# Editing a helical minibinder against a DUF4131 domain

The surface this binder covered was a largely greasy patch of strands and loops, with a few charged and polar side chains among them. It belongs to a DUF4131 domain-containing protein from Thermodesulfobacteriales. All structures and outcomes here were computed, and none was measured.

Target sequence: MKKLSLSILFLVLAAGAFWYMKHHGHKAYTVEEVLSQASALNGQRVCVRGTVRKPFSALVAGYFRLEGASGTSLHVITNGAVPQPETKTTVCGTFREAYRLGALSLPVIIVP

Starting binder: SLPELFERAAEVPDDEIEEYTIRIFVLRDAIRKVARSDGGESDEEKRRILARLQRRFDKLVDALERLIREREAERSQ

Predicted starting complex, target first:
């Protein structure tokens, strides 16, 4: 009973961990994929891969562009922390299809 | 005026104009956050931080206005 129960418990936990990672462990979008699905992803938390361009920090707020392979860019607004320029990174935050900046309305990722 | 500048910015589709506009809003957000802070910094230190942020903000606004004028001139040729 005890030894067999431990083996079954291990298998159940391993299967659960595998299932969890399979269903939750992917979905770093490319910049292009996010923009092609913008209305479906609006308001959702996403993770996006790209190259950091022109980071800008203002202490408690920050900004950078995340550039995809096609040269298409996504704007990223942060709480101040910005990655090193010209590096590949994965950024996670809330995607807004039409984030309002004065008279402009732009797709952005908001990092908490 | 700043609202008129942003309206002009929206009329000229350009990646660089968009970038400057966002940076200006980021600085404004930072200024508001610092101004609202009840943290441990002295009133004098807070004023120095705000003055530096305001100077950066003013420089970006001037740069955006110059950029918009440049793009408007290109379109009229």
């Amino acid at each position: 009973m005890k030894k067999l129960s431990l083996s079954i418990l291990f298998l159940v936990l391993a299967a659960g961990a595998f299932w969890y990672m399979k269903h939750h462990g992917h979905k770093a979008y490319t910049v292009e994929e996010v923009l092609s699905q913008a209305s479906a992803l609006n308001g959702q938390r996403v993770c996006v891969r790209g190259t950091v361009r022109k980071p800008f920090s203002a202490l408690v707020a920050g900004y950078f562009r995340l550039e995809g392979a096609s040269g298409t860019s996504l704007h990223v607004i942060t709480n101040g922390a910005v990655p090193q320029p010209e590096t590949k990174t994965t950024v996670c935050g809330t995607f807004r299809e039409a984030y309002r900046l004065g008279a402009l309305s732009l797709p952005v990722i908001i990092v908490p | 005026s700043l609202p008129e500048l942003f309206e002009r910015a929206a009329e000229v589709p350009d990646d660089e104009i968009e970038e400057y506009t966002i940076r200006i809003f980021v600085l404004r957000d930072a200024i508001r956050k610092v101004a609202r802070s009840d943290g441990g910094e002295s009133d004098e230190e807070k004023r120095r931080i705000l003055a530096r942020l305001q100077r950066r903000f003013d420089k970006l606004v001037d740069a955006l206005e110059r950029l918009i004028r440049e793009r408007e001139a290109e379109r009229s040729q």

The 77-residue binder laid its second helix across the target's Tyr63, His75, Leu101 and Leu106. Its first helix met the target loop around Ala103, and its third reached the loop running from Phe56 to Ala61. Each new design was built from the best so far, the working design, and compared with it.

## Ile22 to Asp, Arg56 to Tyr

The binder bearing Ile22 to Asp and Arg56 to Tyr was predicted to stick far worse than the starting design. No reliable pose emerged. Ile22, on the second helix, had nestled among the target's Tyr63, His75, Leu101 and Leu106, where burying a charge would probably be costly. Arg56, on the third, had hydrogen-bonded to the backbone of the target's Ser57.

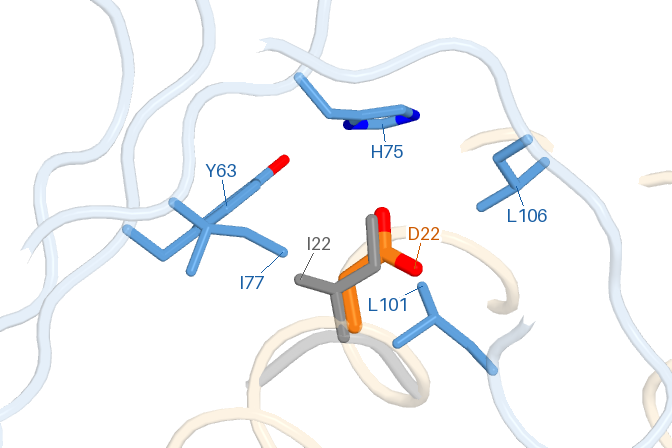
Ile22 to Asp laid onto the earlier pose, with the old side chain gray, the new one orange, and target residues including Tyr63, His75 and Leu101 blue. Dashes in these pictures mark polar contacts in a single prediction; only those that persist from model to model count as bonds in the text.

## Glu18 to Tyr, Ile49 to Phe

The computed verdict on Glu18 to Tyr with Ile49 to Phe was destabilizing for binding. On the second helix, Tyr18 gave up a hydrogen bond to the target's His75 and lay against Leu104 and Leu106. On the third, Phe49 reached the target's Leu59, but the binder's Leu53 lost that same partner.

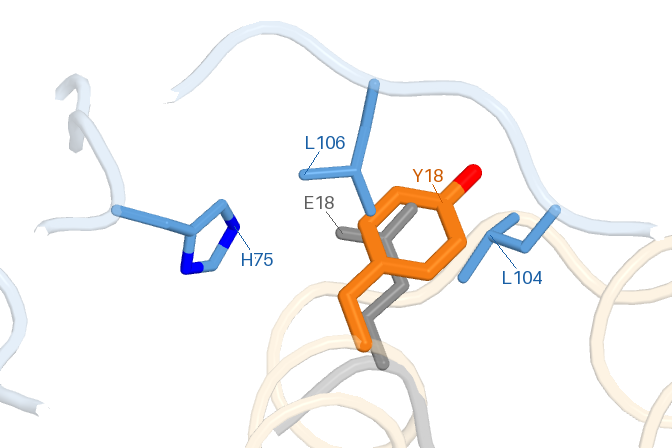
Glu18 to Tyr beside the target's His75, Leu104 and Leu106.

## Lys33 to Trp, Leu53 to Ala, Arg56 to Leu

The form with Lys33 to Trp, Leu53 to Ala and Arg56 to Leu performed worse in the model. Ala53 still touched the target's Leu59. Trp33 and Leu56 lay against the target's Val60 and Phe56, but the old hydrogen bonds to the Val60 and Ser57 backbones vanished. Greasy contact may have been poor compensation.

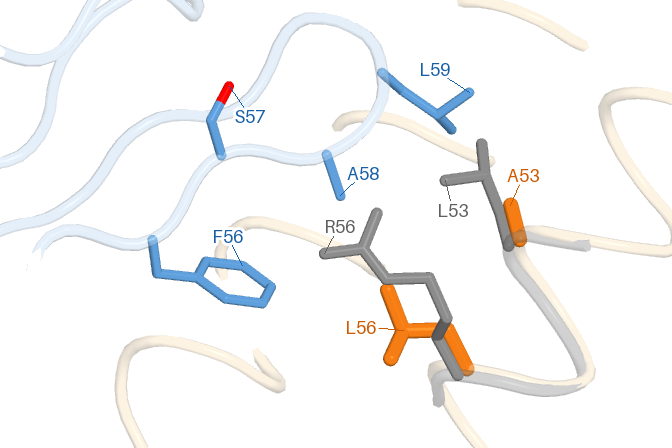
Arg56 to Leu and Leu53 to Ala along the target's Phe56, Ser57, Ala58 and Leu59.

## Glu18 to Leu, Ile22 to Pro

With Glu18 to Leu and Ile22 to Pro, the binder was expected to stick about as well as the working design. Leu18 touched the target's Leu104 and made no bond to His75, while Pro22 kept only Tyr63 and Leu101. The contacts did not explain this tolerance, especially for a proline within a helix.

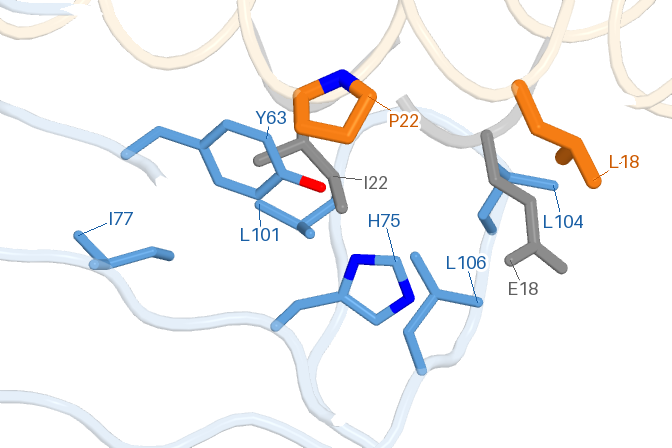
Ile22 to Pro and Glu18 to Leu near the target's Tyr63, His75, Leu101 and Leu104.

## Ala10 to Leu, Glu18 to Pro, Val26 to Ile

Together, Ala10 to Leu, Glu18 to Pro and Val26 to Ile were predicted to destabilize binding. Leu10, on the first helix, kept the target's Ala103 and Leu104, and Ile26, on the second, added Ala58. The hydrogen bonds from binder positions 18 and 33 both disappeared, which may have outweighed that gain.

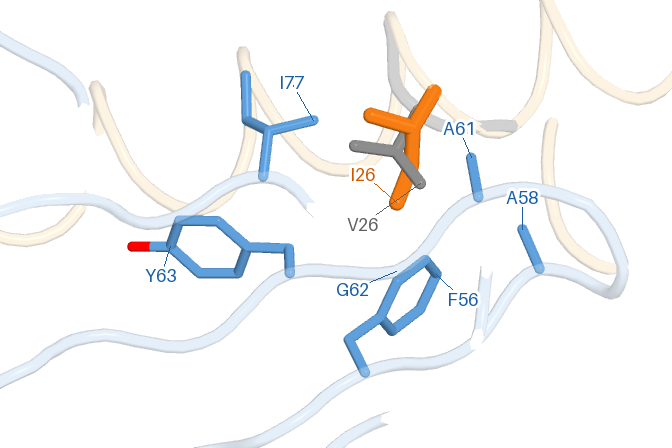
Val26 to Ile among the target's Phe56, Ala58, Ala61 and Gly62.

## Thr21 to Phe, Phe25 to Ile, Val26 to Met

The form carrying Thr21 to Phe, Phe25 to Ile and Val26 to Met, all on the second helix, had far worse predicted binding. Phe21 still met the target's Leu104, but Ile25 lost Gly102, and Met26 traded Phe56 and Gly62 for Ile77. The larger side chains at 21 and 26 may have fitted poorly.

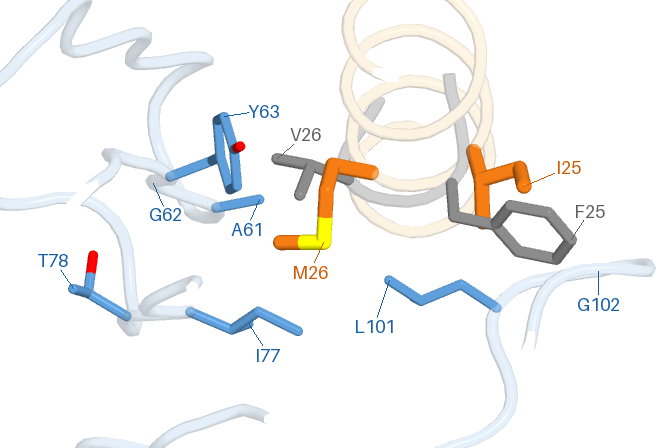
Val26 to Met and Phe25 to Ile near the target's Ala61, Ile77 and Leu101.

## Glu18 to Ser, Ala30 to Pro, Arg56 to His

The binder bearing Glu18 to Ser, Ala30 to Pro and Arg56 to His was modelled as sticking far worse. The hydrogen bonds to the target's His75 and Ser57 were lost, and position 30 swapped Ala58 for Leu59 and Ala61. Proline cannot donate a backbone hydrogen bond and may have distorted the second helix here.

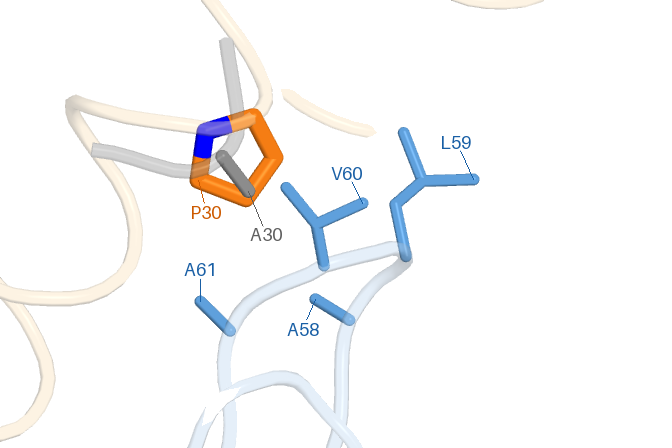
Ala30 to Pro against the target's Ala58, Leu59, Val60 and Ala61.

## Thr21 to Val, Arg23 to Met

Thr21 to Val with Arg23 to Met was computed to stabilize binding, and this became the working design. Val21 kept the target's Leu104, offering a methyl group in place of a hydroxyl. Met23 gave up a hydrogen bond to the target's Lys54 backbone but touched Tyr63 as well as Phe56. Both edits plausibly suited these greasy neighbors. The binder's Glu19 also gained a salt bridge to the target's Arg65.

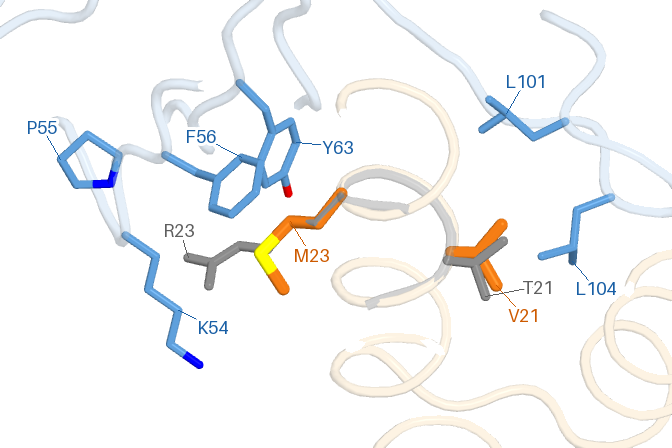
Arg23 to Met and Thr21 to Val beside the target's Lys54, Phe56, Tyr63 and Leu104.

## Ala30 to Pro, Leu53 to His

The form with Ala30 to Pro and Leu53 to His performed far worse in the prediction. Pro30 touched more of the target loop than alanine had, yet the binder's Lys33 lost its hydrogen bond to Val60. The more polar His53 only grazed the target's Leu59. Helix distortion was again a plausible cause.

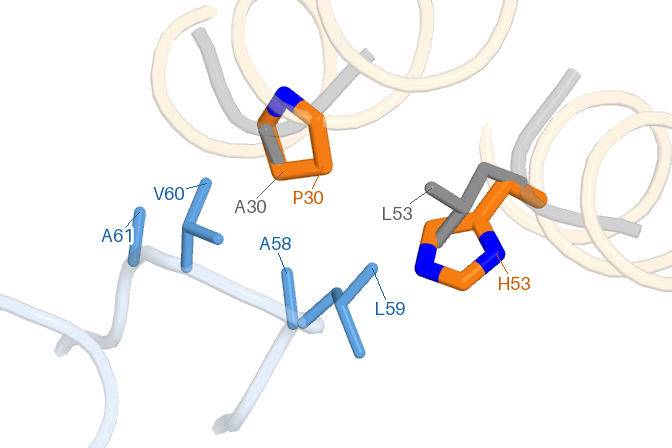
Ala30 to Pro and Leu53 to His by the target's Ala58, Leu59 and Val60.

## Ile22 to Phe, Leu27 to Met

The binder bearing Ile22 to Phe and Leu27 to Met was predicted to stick better, and both edits were carried forward. Phe22 kept the target's Tyr63, His75, Ile77, Leu101 and Leu106 and added Val108, perhaps filling that pocket more completely. Met27 retained leucine's partners, Phe56 and Ala58. Neither edit was tested alone.

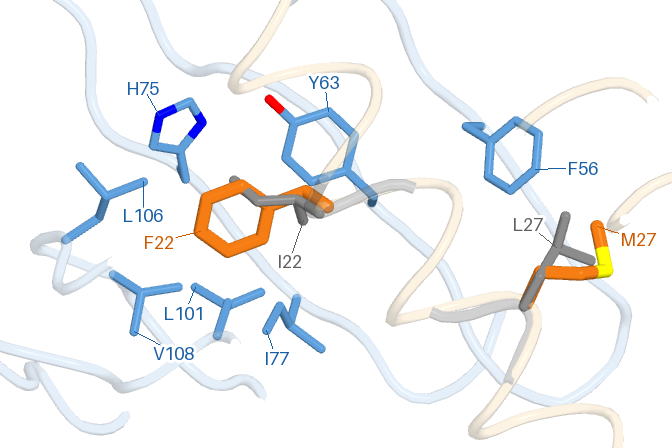
Ile22 to Phe and Leu27 to Met with the target's Phe56, Tyr63, Leu101 and Val108.

## Glu19 to Asp, Phe25 to Ala

The computed verdict on Glu19 to Asp with Phe25 to Ala was roughly neutral, so neither was kept. The shorter Asp19 held the salt bridge to the target's Arg65 and added a hydrogen bond to Tyr63. Ala25 lost the target's Ile77 and Tyr99 and scarcely reached Leu101. A gain and a loss may have cancelled.

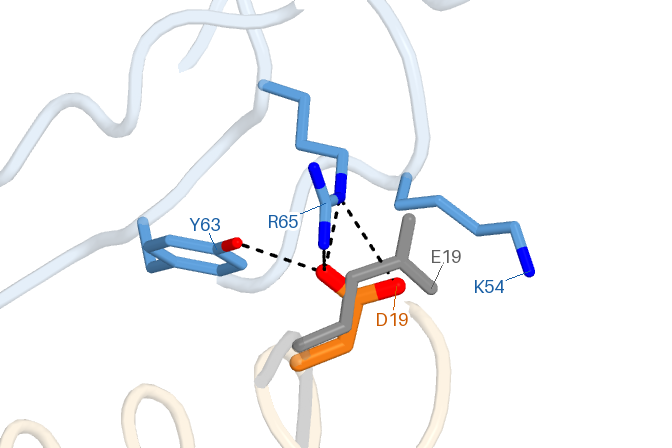
Glu19 to Asp near the target's Lys54, Tyr63 and Arg65.

## Glu7 to Leu, Phe22 to Tyr, Met27 to Asn

The form with Glu7 to Leu, Phe22 to Tyr and Met27 to Asn had far worse modelled binding. Leu7, on the first helix, settled against the target's Ala103, while Asn27 lost Ala58. Tyr22 kept all of phenylalanine's partners. Placing a hydroxyl and an amide in greasy surroundings may have been the cost.

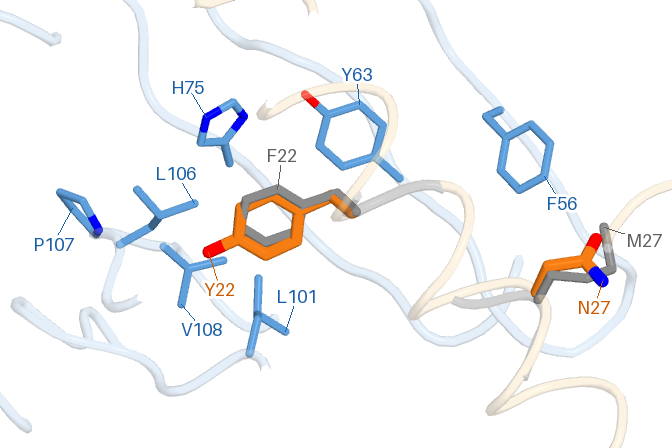
Phe22 to Tyr and Met27 to Asn with the target's Phe56, Tyr63, Leu106 and Val108.

## Glu7 to Val, Phe22 to Leu

With Glu7 to Val and Phe22 to Leu, the binder was expected to stick about as well as the working design, which stayed in place. Val7 made closer contact with the target's Ala103, and Leu22 lost Leu106 and Val108. An aromatic ring at 22 therefore seemed dispensable in this pairing.

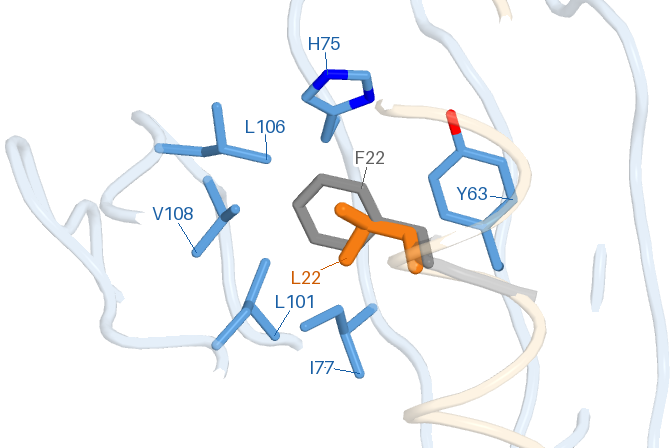
Phe22 to Leu among the target's Tyr63, His75, Ile77 and Leu101.

## Glu18 to Arg, Glu19 to Lys

Glu18 to Arg with Glu19 to Lys was predicted to be strongly destabilizing for binding. The pose shifted, and neither new side chain held a lasting contact. The glutamates had engaged the target's His75, Lys54 and Arg65, so positive charges there were probably repelled.

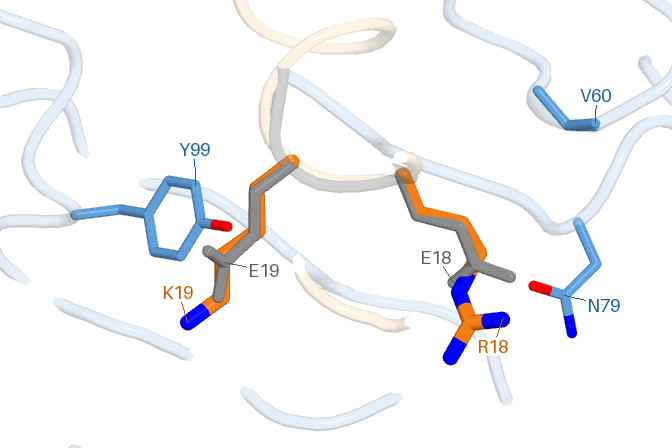
Glu19 to Lys and Glu18 to Arg, with the old binder laid onto the new pose, and the target's Val60, Asn79 and Tyr99.

## Glu7 to Arg, Met23 to Arg, Asp29 to Ser

The form with Glu7 to Arg, Met23 to Arg and Asp29 to Ser performed on a par with the working design in the model and was not kept. Positions 7 and 29 still only brushed the target's Ala103 and Ala61. Arg23 touched Phe56 as methionine had, presumably through its hydrocarbon stem, suggesting that methionine was not essential.

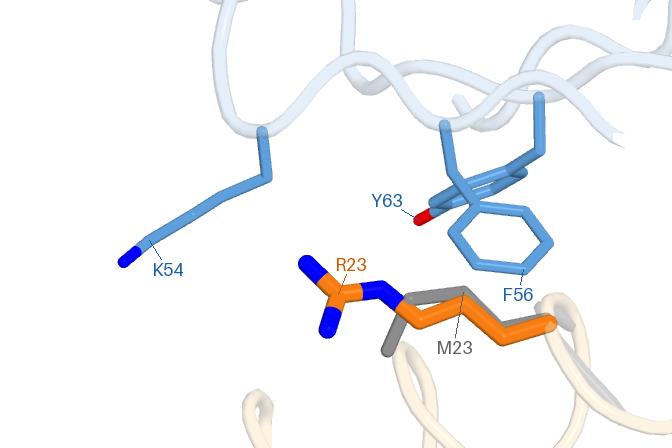
Met23 to Arg beside the target's Lys54, Phe56 and Tyr63.

## Glu7 to Arg, Asp15 to Thr, Glu19 to Asp

The binder bearing Glu7 to Arg, Asp15 to Thr and Glu19 to Asp was predicted to stick better and became the working design. Arg7 now rested on the target's Ala103, and Thr15, on the second helix, reached Arg65 where aspartate had held no stable contact. Asp19 kept the Arg65 salt bridge and added a hydrogen bond to Tyr63. Arg7 and Asp19 had each appeared in neutral designs, so Thr15 or the combination may have mattered.

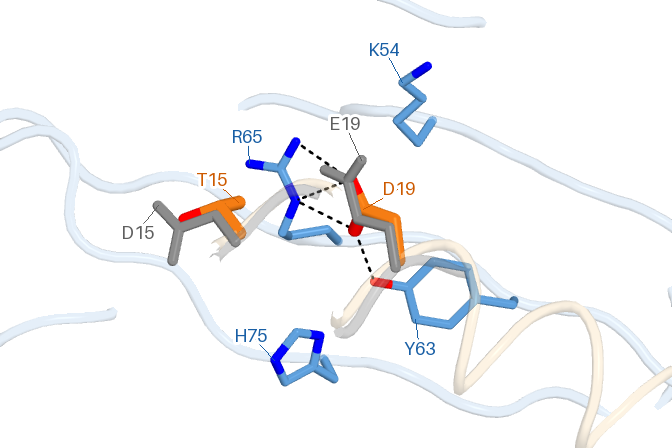
Glu19 to Asp and Asp15 to Thr near the target's Lys54, Tyr63, Arg65 and His75.

## Phe22 to Tyr, Arg56 to Ser

The computed verdict on Phe22 to Tyr with Arg56 to Ser was destabilizing for binding. Tyr22 gained a hydrogen bond to the target's Pro107 backbone, but Ser56 lost arginine's bond to Ser57 and fell out of steady contact. The new bond may not have repaid that loss and the burial of a hydroxyl.

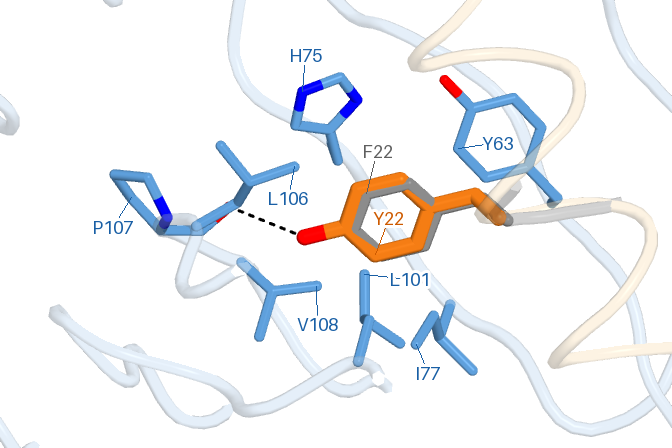
Phe22 to Tyr among the target's Tyr63, Leu106, Pro107 and Val108.

## Phe22 to Leu, Phe25 to Thr, Ala30 to Arg

The form with Phe22 to Leu, Phe25 to Thr and Ala30 to Arg performed worse in the prediction. Leu22 lost the target's Leu106 and Val108, and Thr25 lost Ile77 and Tyr99. Arg30 left Ala58 and hydrogen-bonded to the Leu59 backbone. Smaller residues at 22 and 25 had been tolerated separately, so shrinking both, or enlarging 30, may have been too much.

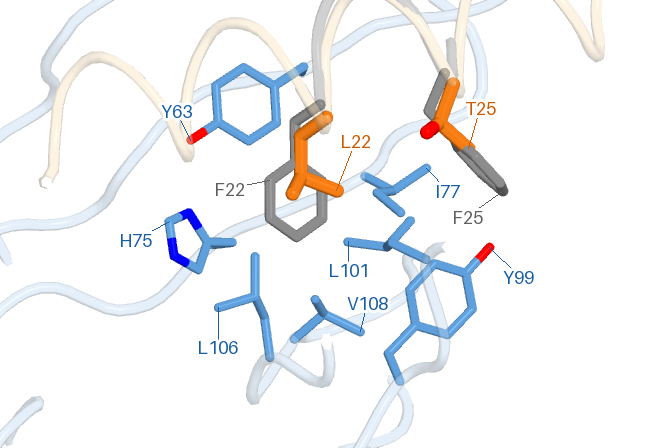
Phe22 to Leu and Phe25 to Thr with the target's Ile77, Tyr99, Leu101 and Val108.

## The final design

The best design carried Glu7 to Arg, Asp15 to Thr, Glu19 to Asp, Thr21 to Val, Ile22 to Phe, Arg23 to Met and Leu27 to Met. It was predicted to bind far better than the start, with a confidently modelled interface.

Final binder: SLPELFRRAAEVPDTEIEDYVFMIFVMRDAIRKVARSDGGESDEEKRRILARLQRRFDKLVDALERLIREREAERSQ

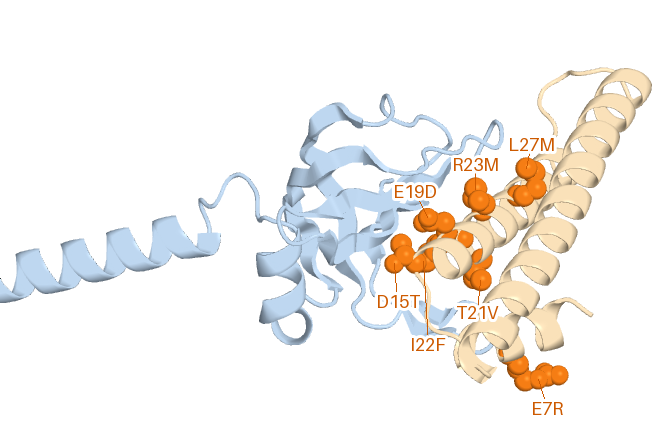
The final complex, with the target pale blue, the binder pale orange and side chains that differ from the start as orange spheres.

## What this target wants

Edits always came in groups, so these preferences are inferences. The predictions favored a nonpolar face on the binder's second helix, with Phe22 in the target pocket between Tyr63 and Val108, Val21 by Leu104, Phe25 over Leu101, and Met23, Val26 and Met27 around Phe56. Positions 7, 23 and 25 allowed some variety, and 22 could take a smaller nonpolar residue.

Around that face, the predictions favored an acid at binder position 19 for the target's Arg65, Thr15 nearby, and usually Glu18 for His75. They also favored keeping Ala30 small and Arg56 bonded to the target's Ser57 backbone. They argued against positive charges at 18 and 19 together, aspartate or tyrosine at 22, larger residues at 26, asparagine at 27 and proline at 30.